Researcher: A phenylalanine in a loop, just ahead of a helix, marks this site on the anti-sigma factor antagonist from Nitrospirota. The binder is a nanobody, and both chains are numbered sequentially, without an antibody scheme.

The target sequence is: MQITERRIGQSIILDLTGELSYANRTTFKAAVERSKRAGCRHLILNMQGVRFLDSSALGTLALLAQSFPAAQGMVSLLNPQSYVKEIITLANLHQILPVYNSEQDALAGSRLPAAG

The starting nanobody is: DVQLVESGGGLVQAGGSLRLSCAASGFTFSNYFMYWGRQAPGKGREWVSGINKNGSITAYASSVKGRFTISRDNAKNTLYLQMNNLKPEDTALYYCAKMDFSSLSYENDSWGQGTQVTVSS

Computed backbone of the complex, before any changes:
């Protein structure tokens, strides 16, 4: 897995390439921890380069979303493949993991009221 | 123990078709989202297609959409992948997997050993 970090205002975008899976969970979690230490209010996970996602990744994403209280920040997904969107819906995670189809919309979404 | 046994792979010419099967046992098949993945030699894993519990919702990677069709027969505990208009880039070991949404665990999914598909040009 390759991860590139970009900061735009109070948002951090992680550009993910390859697998988001059990095997690389420590690499992903380390990037998330760096973002939280940097004071990130909106963590945007760019999923365009993610070709594989397993149940362990879903669990990690759910825990990550819950670690951002609505008053302090949020986590969202950017450009996941269509199957990832369906998996998020089937796992009933779409309320806490918003999905955006453009970087502009993801960044604008950080200014919206918290989803209820 | 969860067991997933894939079959139906083989050598096929480009433009051809194959139908893969995955025989499932050791769990209540109809209670789980199932998916096909593939891995070419020296490459990372690629998610191919998935299907929900009753088969009403299917999902496909963009590279296979319109060519592959996932289905399931819950009475036979079997998952299928119909692969049409095969291309050399579809050459891979194909495996089925059970996705567990209920536990949200940090463990790997249960998956089979796979069946080889080789597409000649």
């Amino acid at each position: 897995m390759q991860i590139t970090e970009r900061r735009i205002g109070q948002s951090i975008i992680l550009d993910l390439t390859g697998e988001l899976s059990y095997a690389n969970r420590t690499t992903f979690k380390a990037a998330v921890e760096r973002s939280k230490r940097a004071g990130c209010r909106h963590l945007i996970l760019n999923m365009q380069g993610v070709r594989f996602l397993d149940s362990s990744a879903l669990g990690t994403l759910a825990l990550l979303a819950q670690s951002f209280p609505a008053a302090q920040g949020m986590v969202s997904l950017l450009n996941p493949q269509s199957y990832v969107k369906e998996i998020i819906t089937l796992a009933n995670l779409h309320q806490i993991l918003p999905v955006y189809n453009s970087e502009q919309d993801a960044l604008a979404g950080s200014r919206l009221p918290a989803a209820g | 123990d969860v067991q997933l046994v894939e079959s139906g792979g083989g050598l096929v010419q480009a433009g051809g078709s194959l139908r893969l099967s995955c025989a499932a046992s050791g769990f209540t098949f109809s209670n789980y989202f199932m998916y096909w993945g593939r891995q070419a030699p020296g490459k990372g894993r690629e998610w191919v297609s998935g299907i929900n519990k009753n088969g009403s919702i299917t999902a496909y990677a963009s590279s296979v959409k319109g060519r592959f069709t996932i289905s399931r027969d819950n009475a036979k505990n079997t998952l299928y992948l119909q692969m049409n208009n095969l291309k050399p880039e579809d050459t891979a070991l194909y495996y089925c997997a059970k996705m567990d949404f209920s536990s949200l665990s940090y463990e790997n999914d249960s998956w089979g050993q796979g069946t080889q598909v080789t597409v000649s040009s």

How do they meet?

Modeller: Every structure and every effect on binding here is inferred by computation, not observed. That phenylalanine, target Phe52, lies against the binder's Tyr35, Arg45 and Trp47. The binder's CDR3 loop covers the target helix beginning at Ser55 and reaches a hydrophobic patch formed by target Leu58, Ile87, Leu90 and Ala91. Each step edits the running best, initially this starting nanobody.

Researcher: What happens with lysine in place of Ala59 in CDR2 and phenylalanine in place of Ser105 in CDR3?

Modeller: Ala59 rests against target Tyr83 and Glu86, while Ser105 grazes target Ser55 and Ser56. The variant ranks worse and is dropped. It has no reliable predicted pose, so crowding by the larger side chains is only a guess.

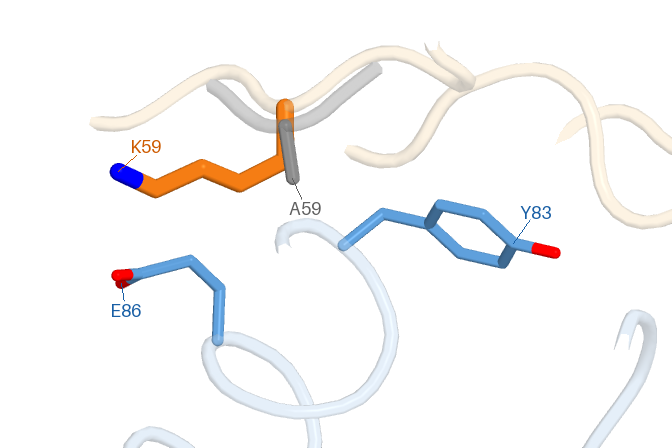
Lysine (orange) in place of Ala59 (gray), with target Tyr83 and Glu86 (blue). Each close-up shows one of several predicted models, with close polar atoms joined by dashes; the description keeps to bonds found in a majority of the models.

Researcher: And lysine in place of Met99 with methionine in place of Tyr106, both in CDR3?

Modeller: Met99 touches target Asp54 and Ile87. Tyr106 meets target Leu63, and its backbone hydrogen-bonds to target Ser56. This pair ranks far worse, with no dependable pose. Burying a charge beside an isoleucine is probably costly, though losing the ring may also matter.

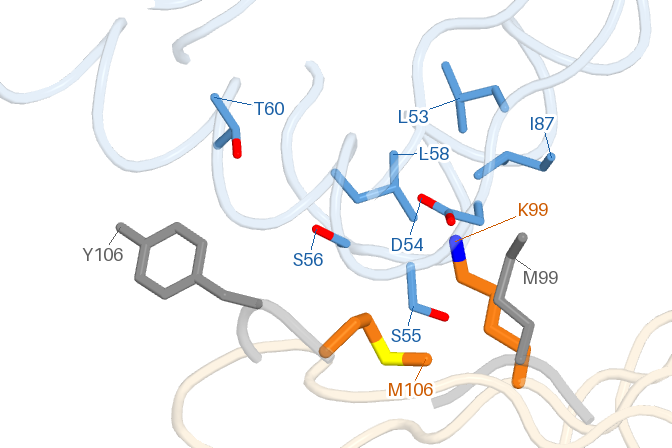
Lysine in place of Met99 and methionine in place of Tyr106, overlaid on the earlier pose near target Asp54, Ser56 and Ile87.

Researcher: What about isoleucine in place of Leu104 and glutamate in place of Ser105?

Modeller: Leu104 lies over target Gly59, and Ser105 brushes target Ser55 and Ser56. The result ranks worse, and its placement is uncertain. Branching near the backbone or an added charge might fit poorly so close to the helix.

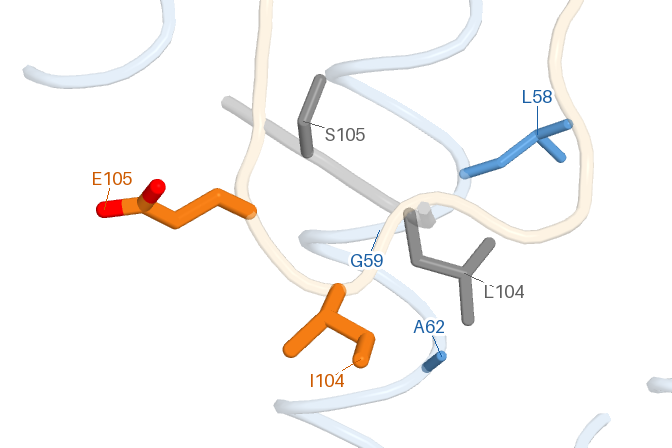
Isoleucine in place of Leu104 and glutamate in place of Ser105, overlaid on the earlier pose near target Leu58, Gly59 and Ala62.

Researcher: How about tyrosine in place of Phe33 in CDR1 and threonine in place of Asp109 in CDR3?

Modeller: Phe33 leans on target Leu90, and Asp109 hydrogen-bonds to both the backbone and side chain of target Ser55. Together the edits rank far worse. No trustworthy pose emerges, but threonine plausibly cannot reproduce the carboxylate's bonds. The start remains the running best.

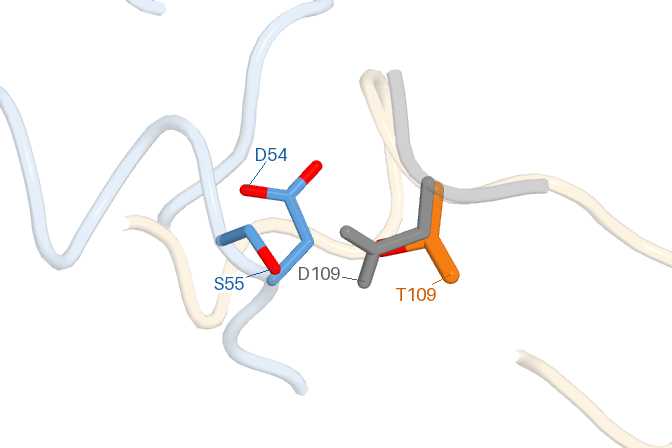
Threonine in place of Asp109, overlaid on the earlier pose near target Asp54 and Ser55.

Researcher: What comes of arginine in place of Thr58 in CDR2 and isoleucine in place of Phe101 in CDR3?

Modeller: Thr58 hardly reaches target Glu86, while Phe101 covers target Leu58, Leu90 and Ala91. This ranks far better and becomes the running best. Ile101 still meets target Leu90 and Ala91, binder Met99 gains target Leu53, and binder Leu104 gains target Leu93. The smaller side chain may let the loop settle closer. Arg58 makes no lasting contact, but this step cannot separate the edits.

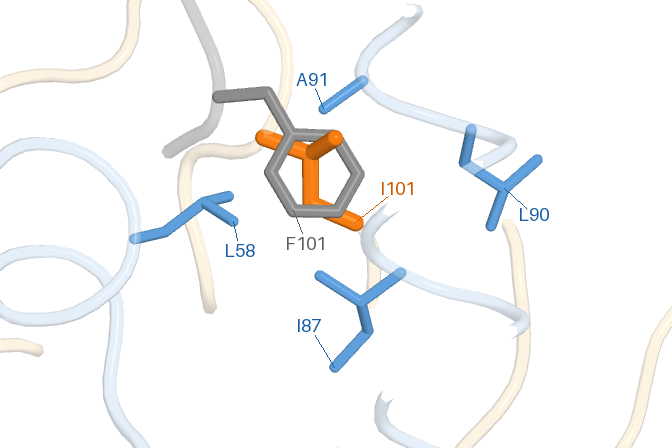
Isoleucine in place of Phe101, with target Leu58, Ile87, Leu90 and Ala91.

Researcher: And glycine in place of Met99 with isoleucine in place of Asn108, also in CDR3?

Modeller: Met99 now sits among target Leu53, Asp54, Ser55 and Ile87, and Asn108 touches target Tyr22. The variant ranks far worse and cannot be placed reliably. Glycine would presumably leave a cavity and loosen the loop.

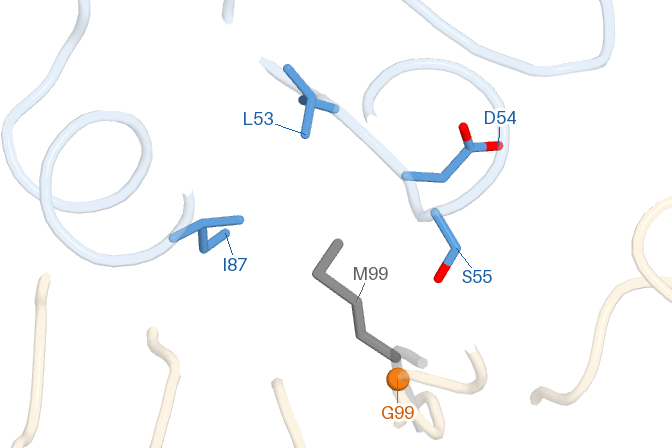
Glycine in place of Met99, overlaid on the earlier pose near target Leu53, Asp54, Ser55 and Ile87.

Researcher: What about phenylalanine in place of Ile101 and histidine in place of Asn108?

Modeller: Ile101 contacts target Leu90 and Ala91, and Asn108 contacts target Tyr22. The combination ranks far worse. His108 keeps its partner and Phe101 meets target Leu58, Ile87 and Ala91. However, binder Met99 loses target Leu53 and Ile87, and binder Asp100 loses its backbone bond to target Ser55. That suggests the ring displaces its neighbours in the loop.

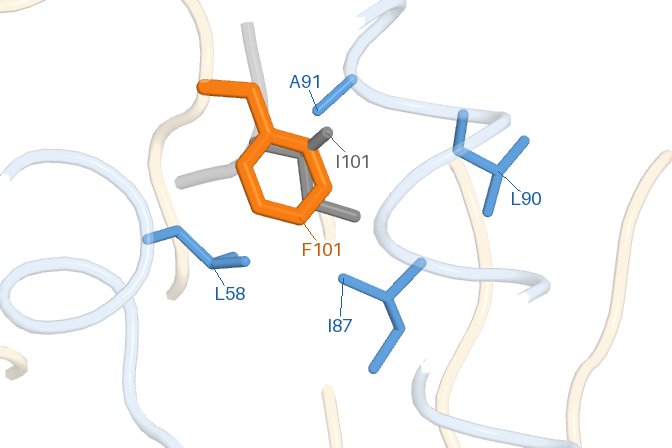
Phenylalanine in place of Ile101, with target Leu58, Ile87, Leu90 and Ala91.

Researcher: How do phenylalanine in place of Met99 and leucine in place of Ile101 fare?

Modeller: Met99 spans target Leu53 to Ser55 plus Ile87, and Ile101 lies on target Leu90 and Ala91. The pair ranks better, so both carry forward. Phe99 keeps methionine's partners and adds target Leu58, while Leu101 keeps isoleucine's. Binder Leu104 gives up target Leu58 and Leu93. The ring probably fills this hydrophobic space more fully, although leucine may share the credit.

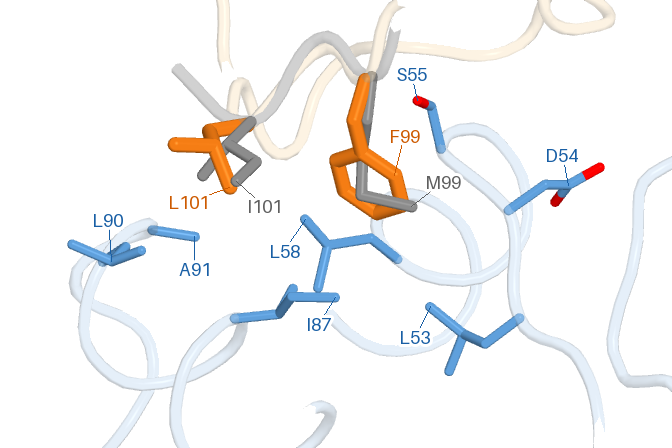
Phenylalanine in place of Met99 and leucine in place of Ile101, with target Leu53, Leu58, Ile87 and Leu90.

Researcher: In CDR1, what of tyrosine in place of Phe33 and tryptophan in place of Tyr35?

Modeller: Phe33 touches target Leu90, and Tyr35 touches target Phe52. This step ranks far worse, without a credible pose. An added hydroxyl beside leucine, or a wider ring in a snug space, could be responsible.

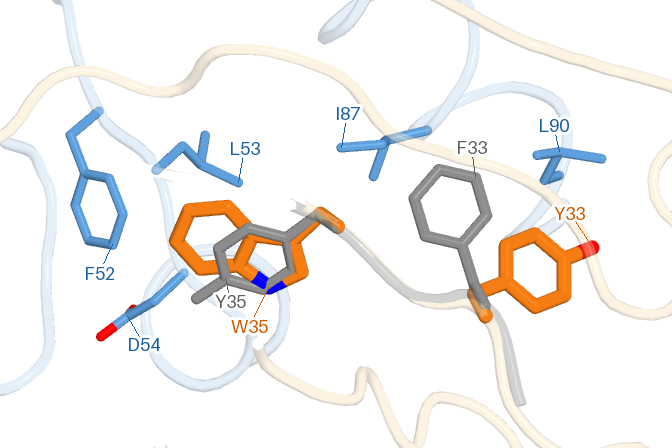
Tyrosine in place of Phe33 and tryptophan in place of Tyr35, overlaid on the earlier pose near target Phe52 and Leu90.

Researcher: And methionine in place of Phe99 with phenylalanine in place of Asp109?

Modeller: Phe99 nestles among target Leu53, Leu58 and Ile87. Asp109 bonds to target Ser55, though near the like charge of target Asp54. The design ranks far worse, its pose unresolved. Since methionine serves in earlier designs, losing aspartate's hydrogen bonds is the likelier cause.

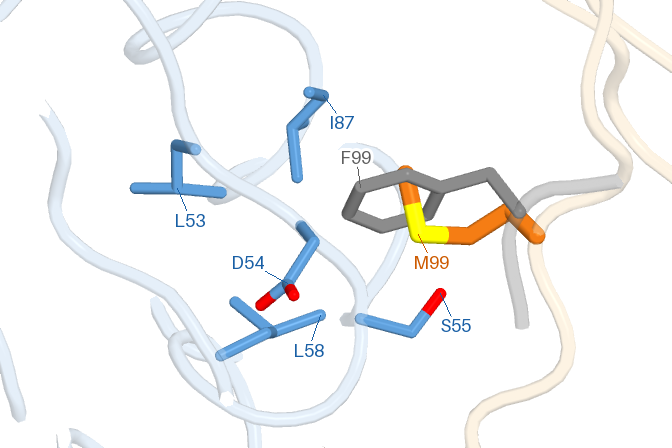
Methionine in place of Phe99, overlaid on the earlier pose near target Leu53, Leu58 and Ile87.

Researcher: What happens with lysine in place of Ala59 and lysine in place of Asn108?

Modeller: Ala59 rests on target Tyr83, and Asn108 on target Tyr22. The lysines rank far worse. Lys59 forms a salt bridge with target Glu86 and Lys108 retains target Tyr22, but binder Asp100 loses its bond to target Ser55 and binder Leu101 leaves target Leu90. The new ion pair apparently cannot repay a disturbed centre.

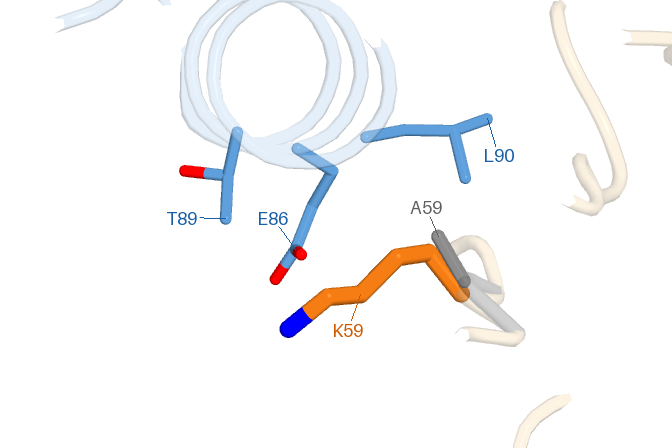
Lysine in place of Ala59, with the old binder overlaid on the new pose near target Glu86, Thr89 and Leu90.

Researcher: How about glutamine in place of Lys98 and lysine in place of Phe99?

Modeller: Lys98, at the base of CDR3, skims target Ser55, while Phe99 reaches target Leu53, Leu58 and Ile87. This ranks far worse and yields no firm pose. Putting a charge among those hydrophobic residues is again the main suspect.

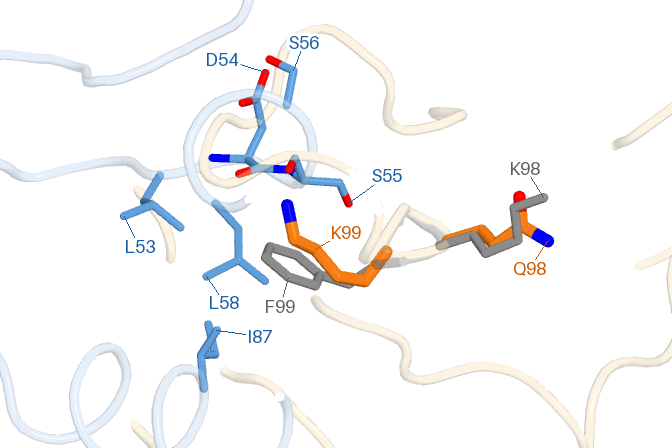
Glutamine in place of Lys98 and lysine in place of Phe99, overlaid on the earlier pose near target Leu53, Ser55 and Ile87.

Researcher: What about valine in place of Ala59 and, in CDR3, serine in place of Glu107?

Modeller: Ala59 meets target Tyr83, and Glu107 only brushes target Tyr22 and Ser56. The variant ranks about the same, so the running best stands. Val59 adds target Glu86, Ser107 stays marginal, and binder Trp111 picks up target Phe52. These positions seem to tolerate modest changes, and the extra contacts bring no evident benefit.

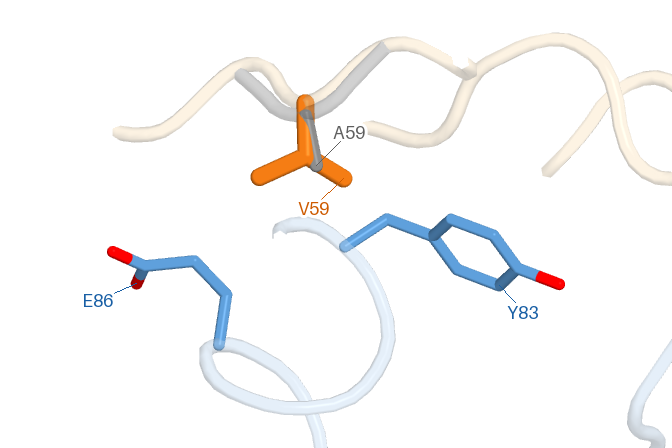
Valine in place of Ala59, with target Tyr83 and Glu86.

Researcher: And glycine in place of Lys98 with threonine in place of Ser105?

Modeller: Lys98 scarcely touches target Ser55, whereas Ser105 now sits against it. The pair ranks far worse, with no reliable placement. Contacts do not explain this, but glycine might make the base of the loop too flexible.

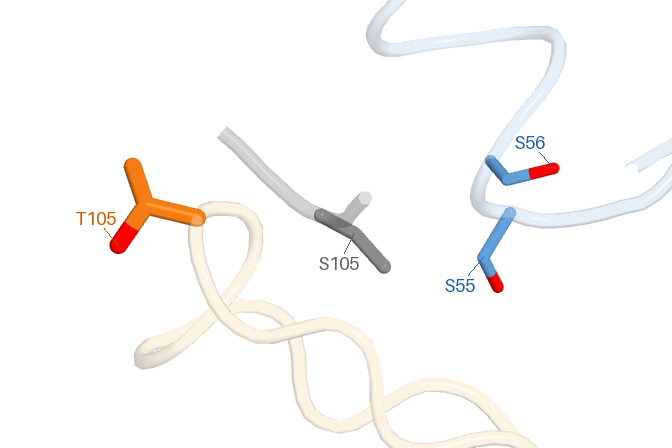
Threonine in place of Ser105, overlaid on the earlier pose near target Ser55 and Ser56.

Researcher: What comes of isoleucine in place of Phe33 and phenylalanine in place of Tyr35?

Modeller: The existing rings lie against target Leu90 and Phe52, respectively. Their replacements rank far worse and leave the pose in doubt. Hydrophobicity alone seems insufficient here: the shape of Phe33 or the hydroxyl of Tyr35 may matter.

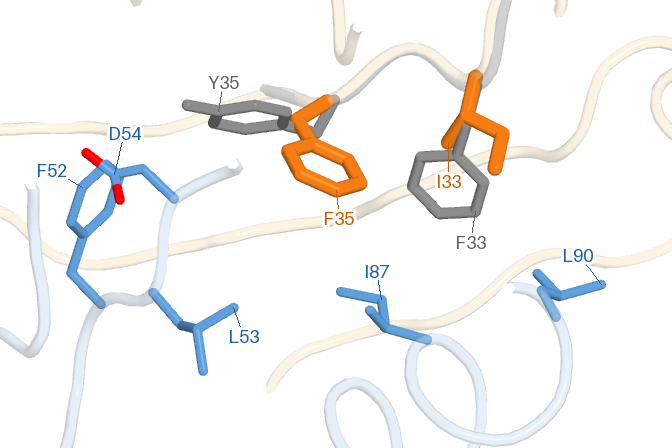
Isoleucine in place of Phe33 and phenylalanine in place of Tyr35, overlaid on the earlier pose near target Phe52 and Leu90.

Researcher: How do lysine in place of Asp100 and histidine in place of Ser105 fare?

Modeller: Asp100 bonds through its backbone to target Ser55, which Ser105 also touches. This variant ranks far worse, and its contacts are too uncertain to describe. Reversing the charge might reshape CDR3, or histidine might crowd the helix.

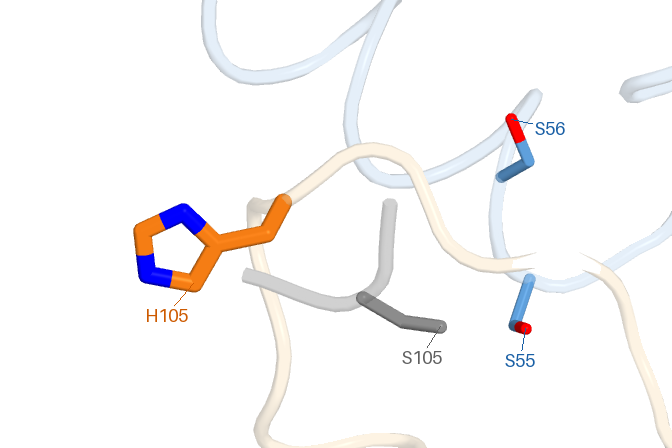
Histidine in place of Ser105, with target Ser55 and Ser56.

Researcher: What about isoleucine in place of Ser102 and tryptophan in place of Tyr106?

Modeller: Ser102 has no consistent partner, while Tyr106 now covers target Gly59 and Leu63. The result ranks worse. Ile102 finds no partner either, Trp106 touches target Lys29 and Leu63, and binder Asp100 loses its bond to target Ser55. The bigger ring may shift the loop off the helix.

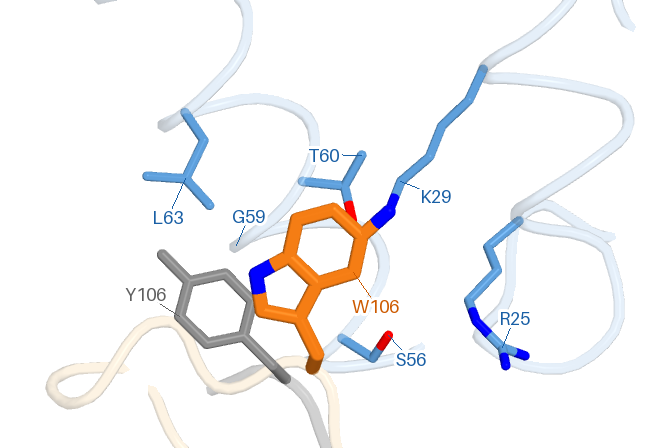
Tryptophan in place of Tyr106, with target Lys29, Gly59 and Leu63.

Researcher: And threonine in place of Ser105 with phenylalanine in place of Tyr106?

Modeller: Ser105 adjoins target Ser55, and Tyr106 lies over target Gly59 and Leu63. This ranks better, giving a new running best. Both replacements keep those partners, and binder Ser103 gains target Leu58. Slightly more hydrophobic side chains of similar size may suit the helix face, though neither edit is isolated. Threonine's presence here also points to glycine as the trouble in their earlier pairing.

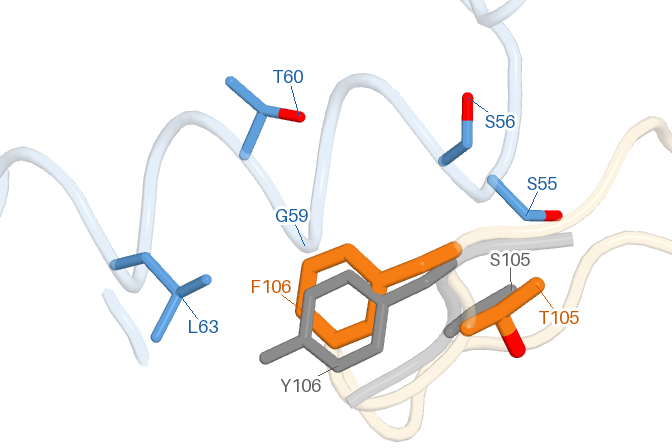
Threonine in place of Ser105 and phenylalanine in place of Tyr106, with target Ser55, Gly59 and Leu63.

Researcher: What happens with tyrosine in place of Asp100 and asparagine in place of Asp109?

Modeller: Both aspartates hydrogen-bond to target Ser55, Asp100 through its backbone. The variant ranks far worse, lacks a convincing pose and is dropped. Asparagine would relieve repulsion from target Asp54, but a carboxylate may be the better acceptor at the start of a helix. The bulky tyrosine could also be responsible.

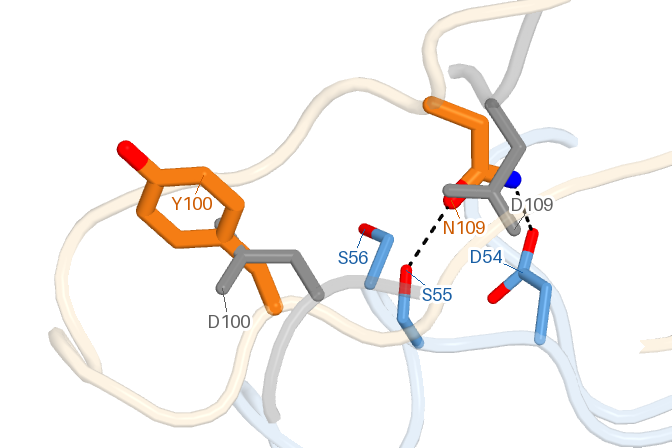
Tyrosine in place of Asp100 and asparagine in place of Asp109, with target Asp54, Ser55 and Ser56.

Researcher: Which design is best overall?

Modeller: The one carrying Arg58, Phe99, Leu101, Thr105 and Phe106. It ranks far better than the start, and its interface is predicted with confidence.

Its sequence is: DVQLVESGGGLVQAGGSLRLSCAASGFTFSNYFMYWGRQAPGKGREWVSGINKNGSIRAYASSVKGRFTISRDNAKNTLYLQMNNLKPEDTALYYCAKFDLSSLTFENDSWGQGTQVTVSS

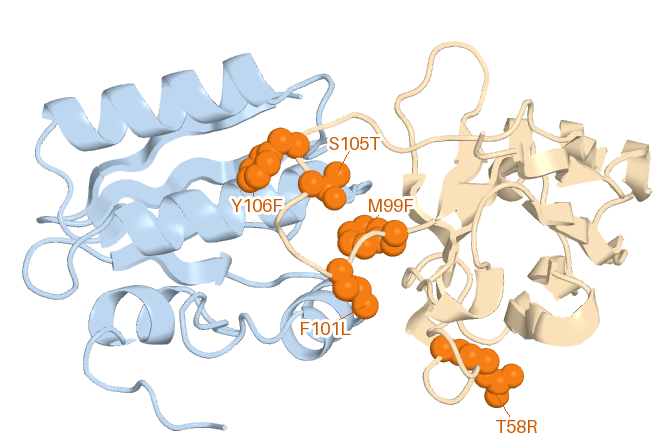
The whole final complex, with the target pale blue, the binder pale orange and side chains that differ from the start as orange spheres.

Researcher: So what does this target want from a binder?

Modeller: The predictions favor a CDR3 fitted closely to the hydrophobic patch: binder Phe99 against target Leu53, Leu58 and Ile87, and an aliphatic residue at binder position 101 beside target Leu90. They favor hydrogen bonds to target Ser55 from binder Asp109 and the backbone of binder Asp100. Along that helix, they prefer a small residue at binder position 105 and a single aromatic ring at 106, over target Gly59 and Leu63.

Outside CDR3, they favor keeping binder Phe33 on target Leu90 and binder Tyr35 on target Phe52. The binder's framework also contributes, with Trp47 against target Phe52, Tyr83 and Ile87, and with Arg45 and Glu46 forming salt bridges to target Glu19 and Arg51, though no step tests these.

Because the edits come in pairs, individual blame is tentative. Still, the predictions argue against lysine or glycine at binder position 99, phenylalanine at 101, bulk or charge at 105, and replacing binder Lys98, Asp100, Asn108 or Asp109. They favor preserving the bonds around target Ser55 over adding contacts at the rim.